The binder covers a patch near the C-terminus of an LSM domain-containing protein from Agaricineae, where a short strand leads through a loop into a helix. This surface mixes nonpolar side chains with acidic ones. The starting design is a 75-residue minibinder with two helices, rich in arginine and lysine.

Target sequence: MPQQTDSAARTRLCRITKDLKGQKVRVAGRVLTYDVATGLIILIDEEHALLVDVSLALDSQSREWVPERLSTIMVIGDLERTDDPLTAPPMPTRSPALKMDRRHVLRAILVVPSPDLDLSLWNAVLKEDEEEKEV

Starting binder sequence: RRRRRRRRRRLRRIIRRKGRAKLKPLRKALKELENELASGRYSKREVRKLKRQIKRIERRIDSVRDEYEDLLESV

Backbone model:
Amino acid sequence: MPQQTDSAARTRLCRITKDLKGQKVRVAGRVLTYDVATGLIILIDEEHALLVDVSLALDSQSREWVPERLSTIMVIGDLERTDDPLTAPPMPTRSPALKMDRRHVLRAILVVPSPDLDLSLWNAVLKEDEEEKEV
Amino acid sequence: RRRRRRRRRRLRRIIRRKGRAKLKPLRKALKELENELASGRYSKREVRKLKRQIKRIERRIDSVRDEYEDLLESV
């Protein structure tokens, strides 16, 4: 199990582009909303958002294991780009302005509650790592 | 590049500091639960509940340690 997810590239939400289509990624963010009917989460980090399909990852768990609003989670999954924009879960009325491409969905393999993860530190480390690899 | 090396050293220092800060209260809570289990007189049901709480904190400690070690390896 852990070895299958070890190959997923740690990826900041702001770096999710169509060029990552089909790749396995590891992302982190806060849960803005979760729509039980569709199995979609809006995951946010700073001003960026990503649709995350958790329906398969939570099949072996009860609905009680669904991440709570504003909790921090880490998600490992396969990025998919759809032909048509997906219908996003309803946004809370106090939602910040977010950049979200509704054609990107992360099909979650594993959802890990990460209440102790410091997102600003996560982003800083990944930014440093990205600069090294962009040779 | 010297600026990049300094940024990485600063990040590693921050990662270690924040990791220790996250682990300290968890380790304190674990010790308190272990003392409760060892010194208290509890029913079998209450002992099972305490053991379950200890395992949850132990898993959380492991998770924090692993996350911060992964961050250190990236820098």

All structures and binding effects described here are computed, not observed in experiments. Each trial makes one or more substitutions in the template, meaning the best design so far, and is judged against it.

Trial 1 makes Y68F, and the variant's affinity is estimated to be lower than the template's. Y68, in the binder's second helix, rests against target L121. Phenylalanine keeps the ring and drops only the hydroxyl, yet the complex can no longer be modelled with confidence. The hydroxyl may therefore matter, although the contact with a leucine does not explain why. Y68 stays.

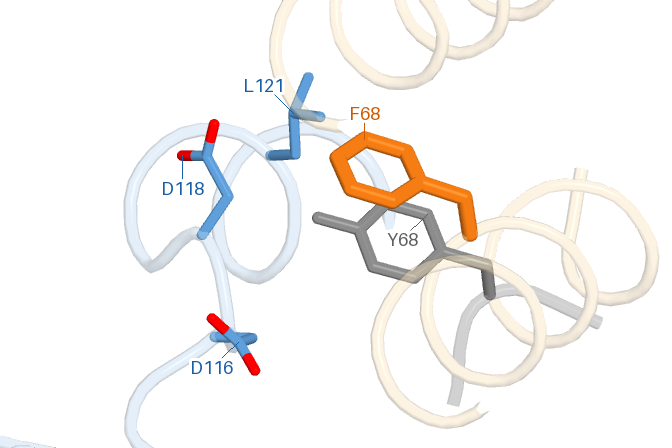
Y68F near target D116, D118 and L121, with the old side chain in gray, the new one in orange and target residues in blue. The close-ups each come from a single predicted structure, whose polar contacts are dashed; the text follows the consensus of the predictions, so the two can differ.

After K24A, in trial 2, the binder is predicted to hold the target about as tightly as before. Neither lysine nor alanine at this first-helix position makes a lasting contact with the target, so removing the charge presumably costs little. The template is unchanged.

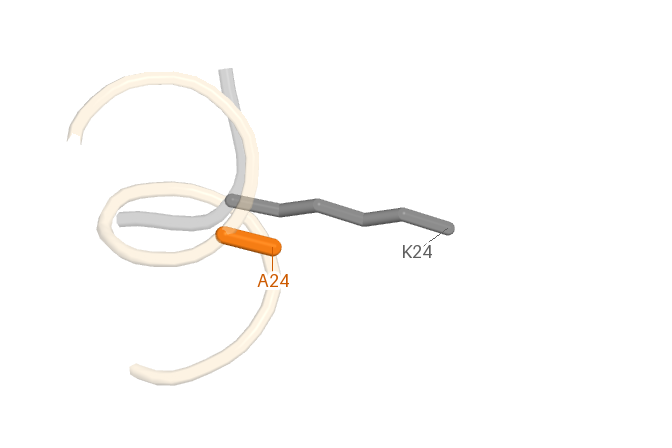
K24A, with no target residue close enough to draw.

In trial 3, variant E67F is modelled as an improved binder. E67, in the second helix, only grazes target D116 and L117, whereas phenylalanine settles against L117 and W122. The likely gain comes from covering nonpolar surface with a ring while removing a negative charge from beside an aspartate. Binder R8 loses its salt bridge to target E128, and binder L11 its contact with A124, but E67F is carried forward.

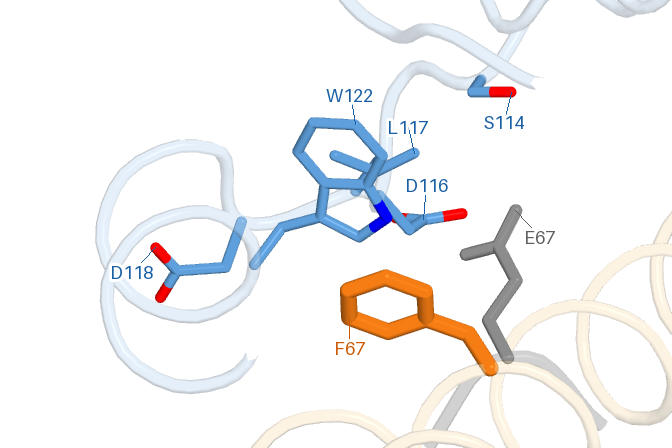
E67F beside target D116, L117 and W122.

With R60M, trial 4 gives a binder expected to grip the target far worse. R60, also in the second helix, lies against target D116 and forms a salt bridge with it. Methionine offers a long, flexible chain without the charge, and the variant has no reliable modelled placement. This suggests that the charge pairing is an anchor, and R60 is retained.

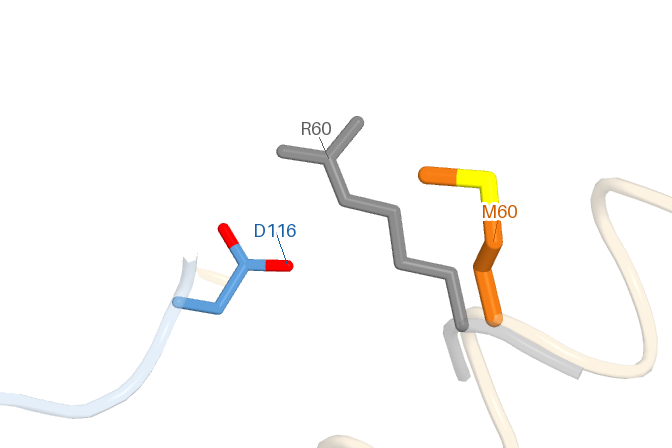
R60M beside target D116.

Trial 5 combines R56W+S74L, and predicted affinity increases. In the second helix, R56 has no persistent partner, while tryptophan reaches target P113 and P115; proline rings offer good surfaces for an aromatic side chain. Near the end of that helix, S74 gives up a hydrogen bond to target R10, and leucine meets target V125. Both substitutions add nonpolar contact, so neither can be credited alone. Both enter the template.

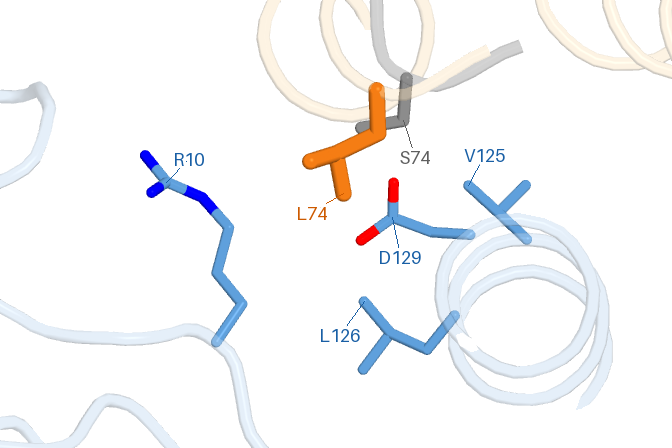
S74L among target R10, V125, L126 and D129.

Trial 6 makes V75Y, whose affinity is estimated to be far below the template's. V75, the binder's last residue, touches target V125. Tyrosine keeps that contact, adds a hydrogen bond to the V125 backbone and reaches E128. Elsewhere, binder K18 meets target L121 and binder D70 pairs with target R26, but binder L74 loses V125. The large ring may displace its neighbour, though the contacts hardly account for so large a drop. V75 stays.

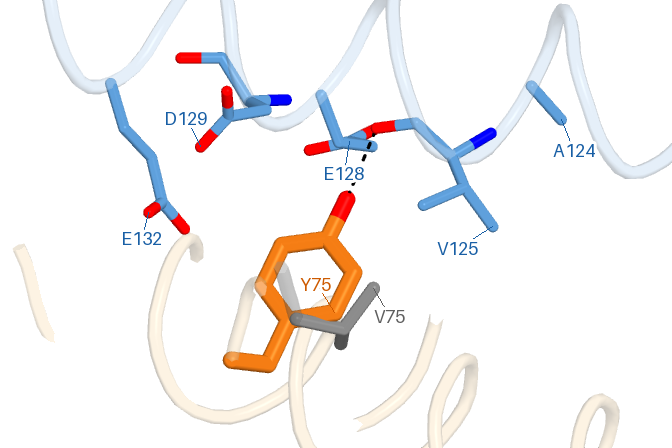
V75Y near target V125, E128 and D129.

After S63Y+F67V, in trial 7, the binder is predicted to hold on more loosely. S63 has no stable contact, while tyrosine lies against target V112 and S114 and hydrogen-bonds to the latter. Valine at 67, however, only brushes target L117 and no longer reaches W122. Binder Y68 gains a hydrogen bond to the target's D116 backbone and binder V75 reaches E128, but binder W56 leaves P115. Losing the ring at 67 is a plausible cause, consistent with trial 3, though S63Y is not tested alone. Neither is kept.

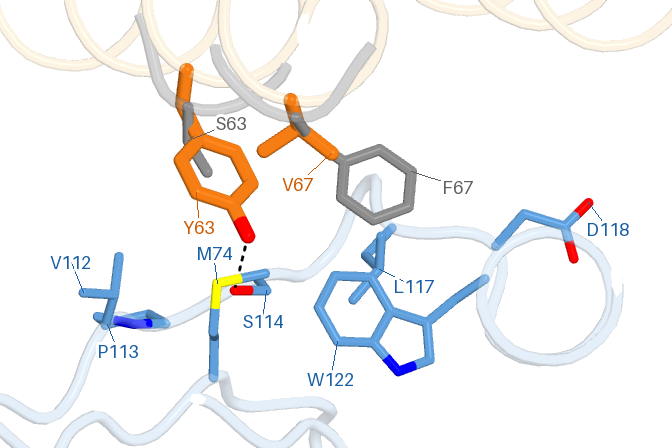
S63Y+F67V with target V112, S114, L117 and W122.

In trial 8, variant L11D is modelled as a severely compromised binder. L11, in the first helix, leans on target E128. Aspartate removes that nonpolar side chain and would bring a negative charge close to the glutamate. Either effect could explain why no dependable arrangement of the complex emerges. L11 remains.

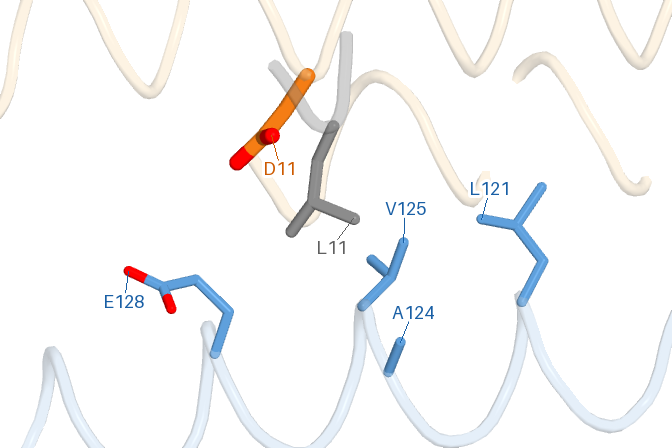
L11D, laid onto the earlier design's pose, near target L121, A124, V125 and E128.

With V64F, in trial 9, the binder is expected to grip worse. Valine and phenylalanine at this second-helix position both touch target D116, so the ring finds no new partner. Meanwhile, binder K22 loses its contact with D116 and binder W56 its contact with P115. The extra bulk probably disturbs the fit against the target's loop, and valine is kept.

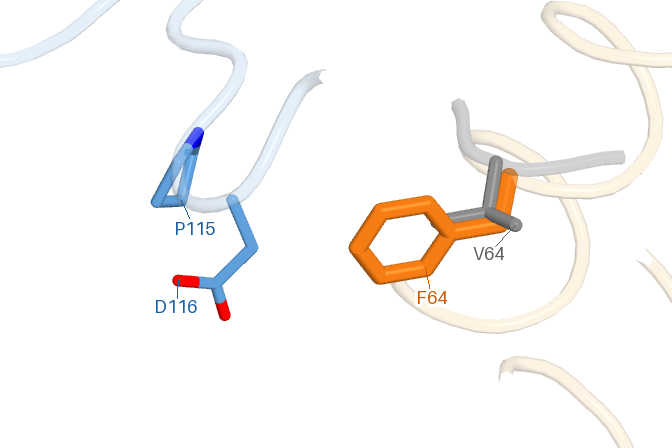
V64F beside target P115 and D116.

Trial 10 introduces R59F, and affinity is predicted to rise. R59, in the second helix, makes only glancing contact with target E64. Phenylalanine instead lies on V112 and P113 of the target's strand. A marginal polar contact is thus exchanged for nonpolar packing, which plausibly extends the interface beside binder W56. R59F joins the template.

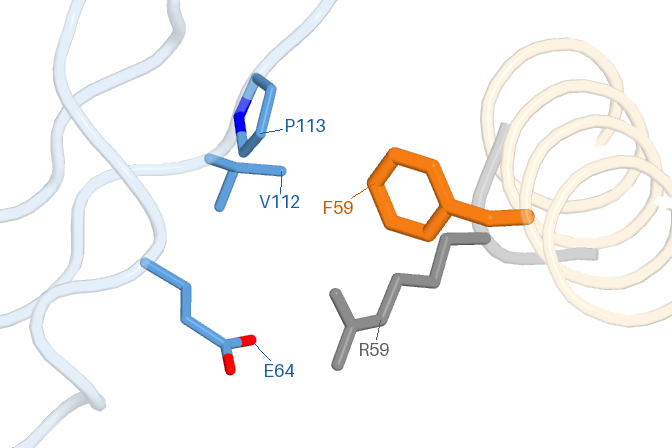
R59F with target E64, V112 and P113.

Trial 11 pairs E69D+V75L, with an estimated affinity close to the template's. Neither acid at binder position 69 engages the target. Leucine at 75 keeps target V125 and adds E128, against which binder R7 now also rests. The terminal position seems to accept a modestly larger aliphatic side chain, in contrast to tyrosine, but the added contacts bring no clear benefit. The pair is not adopted.

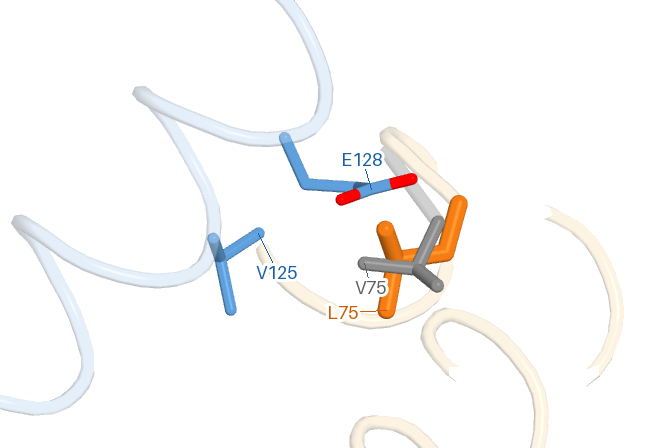
V75L beside target V125 and E128.

After R65I, in trial 12, the modelled binder holds on about as tightly as the template. Although position 65 follows V64 in the second helix, neither arginine nor isoleucine there has a regular partner on the target. A hydrophobic side chain apparently adds little when it has no target surface to cover. R65 stays.

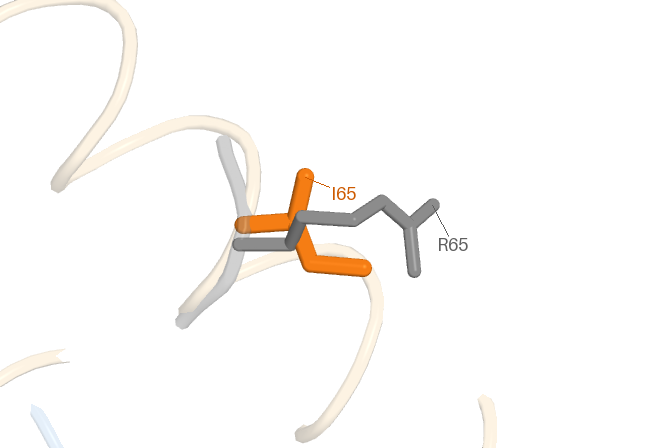
R65I, with no target residue within drawing range.

In trial 13, variant R7Y+R60A is predicted to be a much weaker binder. R7, in the first helix, forms salt bridges with target E128 and E131, while binder R60 pairs with D116 and touches P115. Neither replacement carries a charge, and the binder's position becomes uncertain. Since changing R60 alone was already very costly in trial 4, the share due to R7Y is unknown. Both arginines are retained.

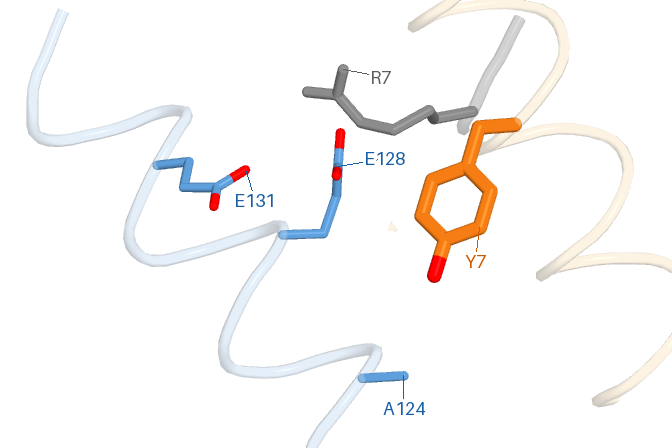
R7Y near target A124, E128 and E131.

With K44G+K49R, in trial 14, the computed grip is about the same. Both positions lie early in the second helix and make no sustained target contact before or after substitution. Glycine generally destabilises helices, but no cost to predicted binding shows here. The template stands.

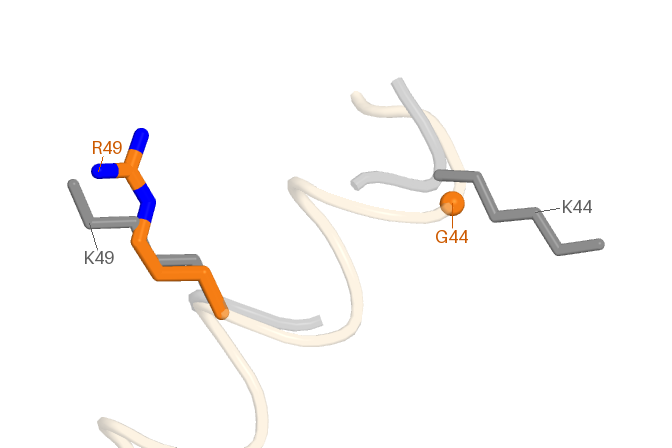
K44G+K49R, with no target residue near enough to show.

Trial 15 makes K28A, and affinity will probably stay put, according to the prediction. Like K24, this first-helix lysine has no consistent contact with the target, and neither does its replacement. Binder L74 loses its contact with target R10, at no evident cost. The substitution is not carried forward.

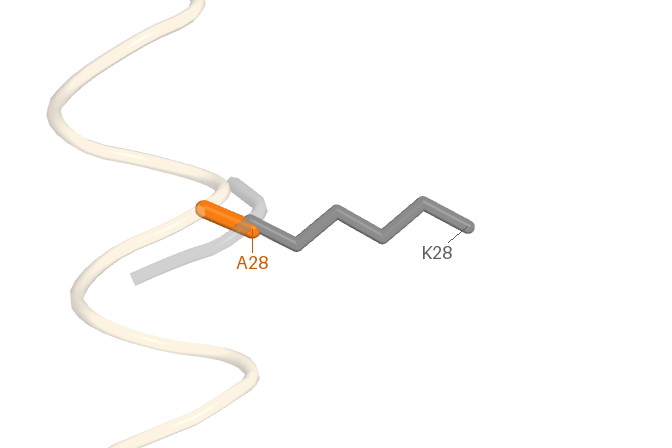
K28A, with no target residue close enough to appear.

Trial 16 combines R7E+L74F, and affinity is estimated to be lower than the template's. Glutamate at 7 forfeits the salt bridges to target E128 and E131 and sits against E128, like charge beside like. Binder R8 also loses contact with E128. Phenylalanine at 74 keeps leucine's partners, target R10 and V125, and adds L126 and D129. Charge repulsion is the likelier cause of the decline, but the two effects are not separated. Both substitutions are dropped.

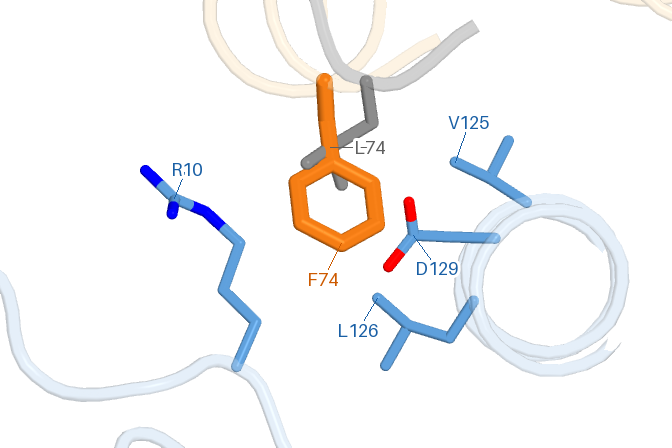
L74F among target R10, V125, L126 and D129.

After W56L+R60A, in trial 17, the binder is predicted to hold on far more loosely. Leucine at 56 fails to keep tryptophan's contact with target P115, and alanine at 60 loses both P115 and the salt bridge to D116. Binder F59 also leaves target P113, while binder L11 regains A124. The hold on the target's strand and loop appears to weaken as a whole, although the loss of R60 might suffice to explain the result. The template is kept.

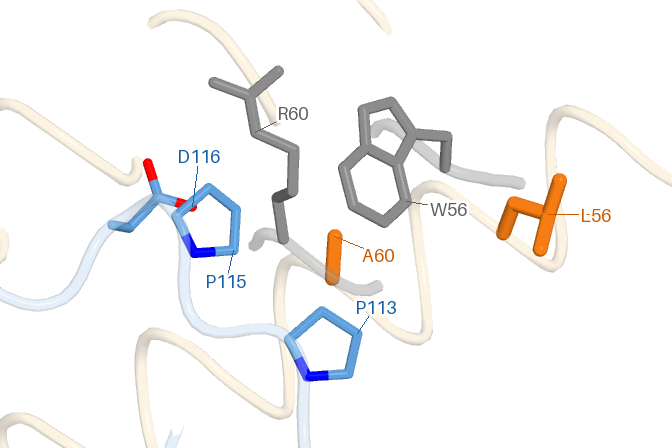
W56L+R60A near target P113, P115 and D116.

In trial 18, variant K18H+R60E is modelled as a greatly impaired binder, with no trustworthy docked structure. K18, in the first helix, forms a salt bridge with target D118, which a shorter, mostly neutral histidine is unlikely to maintain. Glutamate at 60 would confront target D116 with its own charge. The result agrees with the other R60 replacements and leaves the effect of K18H unresolved. Neither is adopted.

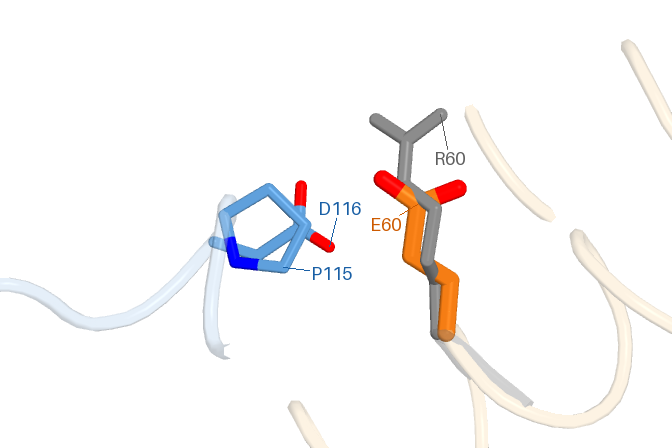
R60E, laid onto the earlier design's pose, near target P115 and D116.

With L11I+L71V, in trial 19, the binder is expected to grip worse. Isoleucine at 11 loses leucine's contact with target E128, while valine at 71 still touches target L121 and V125. Binder F67 gains L121, but along the first helix R7 loses its salt bridge to target E131, R8 leaves E128 and I15 leaves V125. These β-branched replacements may seat the binder less well against the target's helix, though neither is tested alone. Both leucines stay.

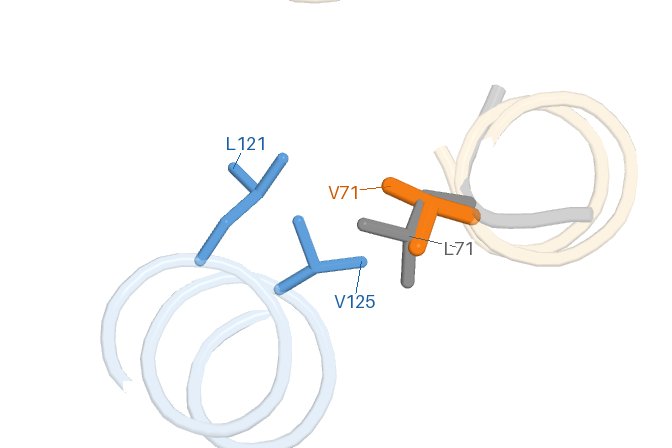
L71V beside target L121 and V125.

The best design is therefore the one from trial 10, which carries R56W+R59F+E67F+S74L. It is predicted to bind far better than the starting design, and its interface is modelled with confidence.

Final binder sequence: RRRRRRRRRRLRRIIRRKGRAKLKPLRKALKELENELASGRYSKREVRKLKRQIKWIEFRIDSVRDFYEDLLELV

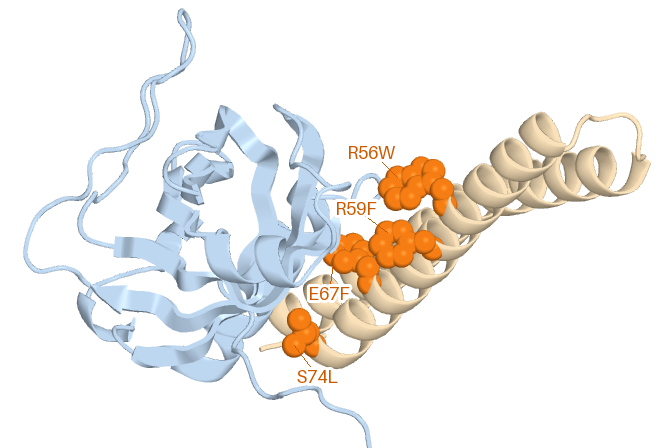
The final complex, with the target in pale blue, the binder in pale orange and side chains that differ from the start as orange spheres.

For this target, the predictions favor nonpolar packing flanked by positive charges. Binder F67 covers target L117 and W122, while F59 and W56 bring rings to V112, P113 and P115. Binder I15, Y68, L71, L74 and V75 cover the helical face formed by target L121 and V125. Tyrosine is preferred to phenylalanine at 68, and the benefit of W56 and L74 is shown only as a pair.

Among the charges, binder R60 opposite target D116 has the strongest support, since every variant lacking it is predicted to bind far worse. Binder R7 pairs with target E128 and E131, K18 with D118 and R4 with E132, while binder D70 meets target R10, although their separate contributions are untested.

The predictions argue against acids at binder positions 7, 11 and 60, against phenylalanine at 64 or tyrosine at 75, and against shortening or β-branching the leucines at 11 and 71 together. Substitutions away from the interface, at 24, 28, 44, 49, 65 and 69, make little apparent difference. What the models favor is adding aromatic side chains where nonpolar target surface lies uncovered, while keeping the basic residues that face the target's acids.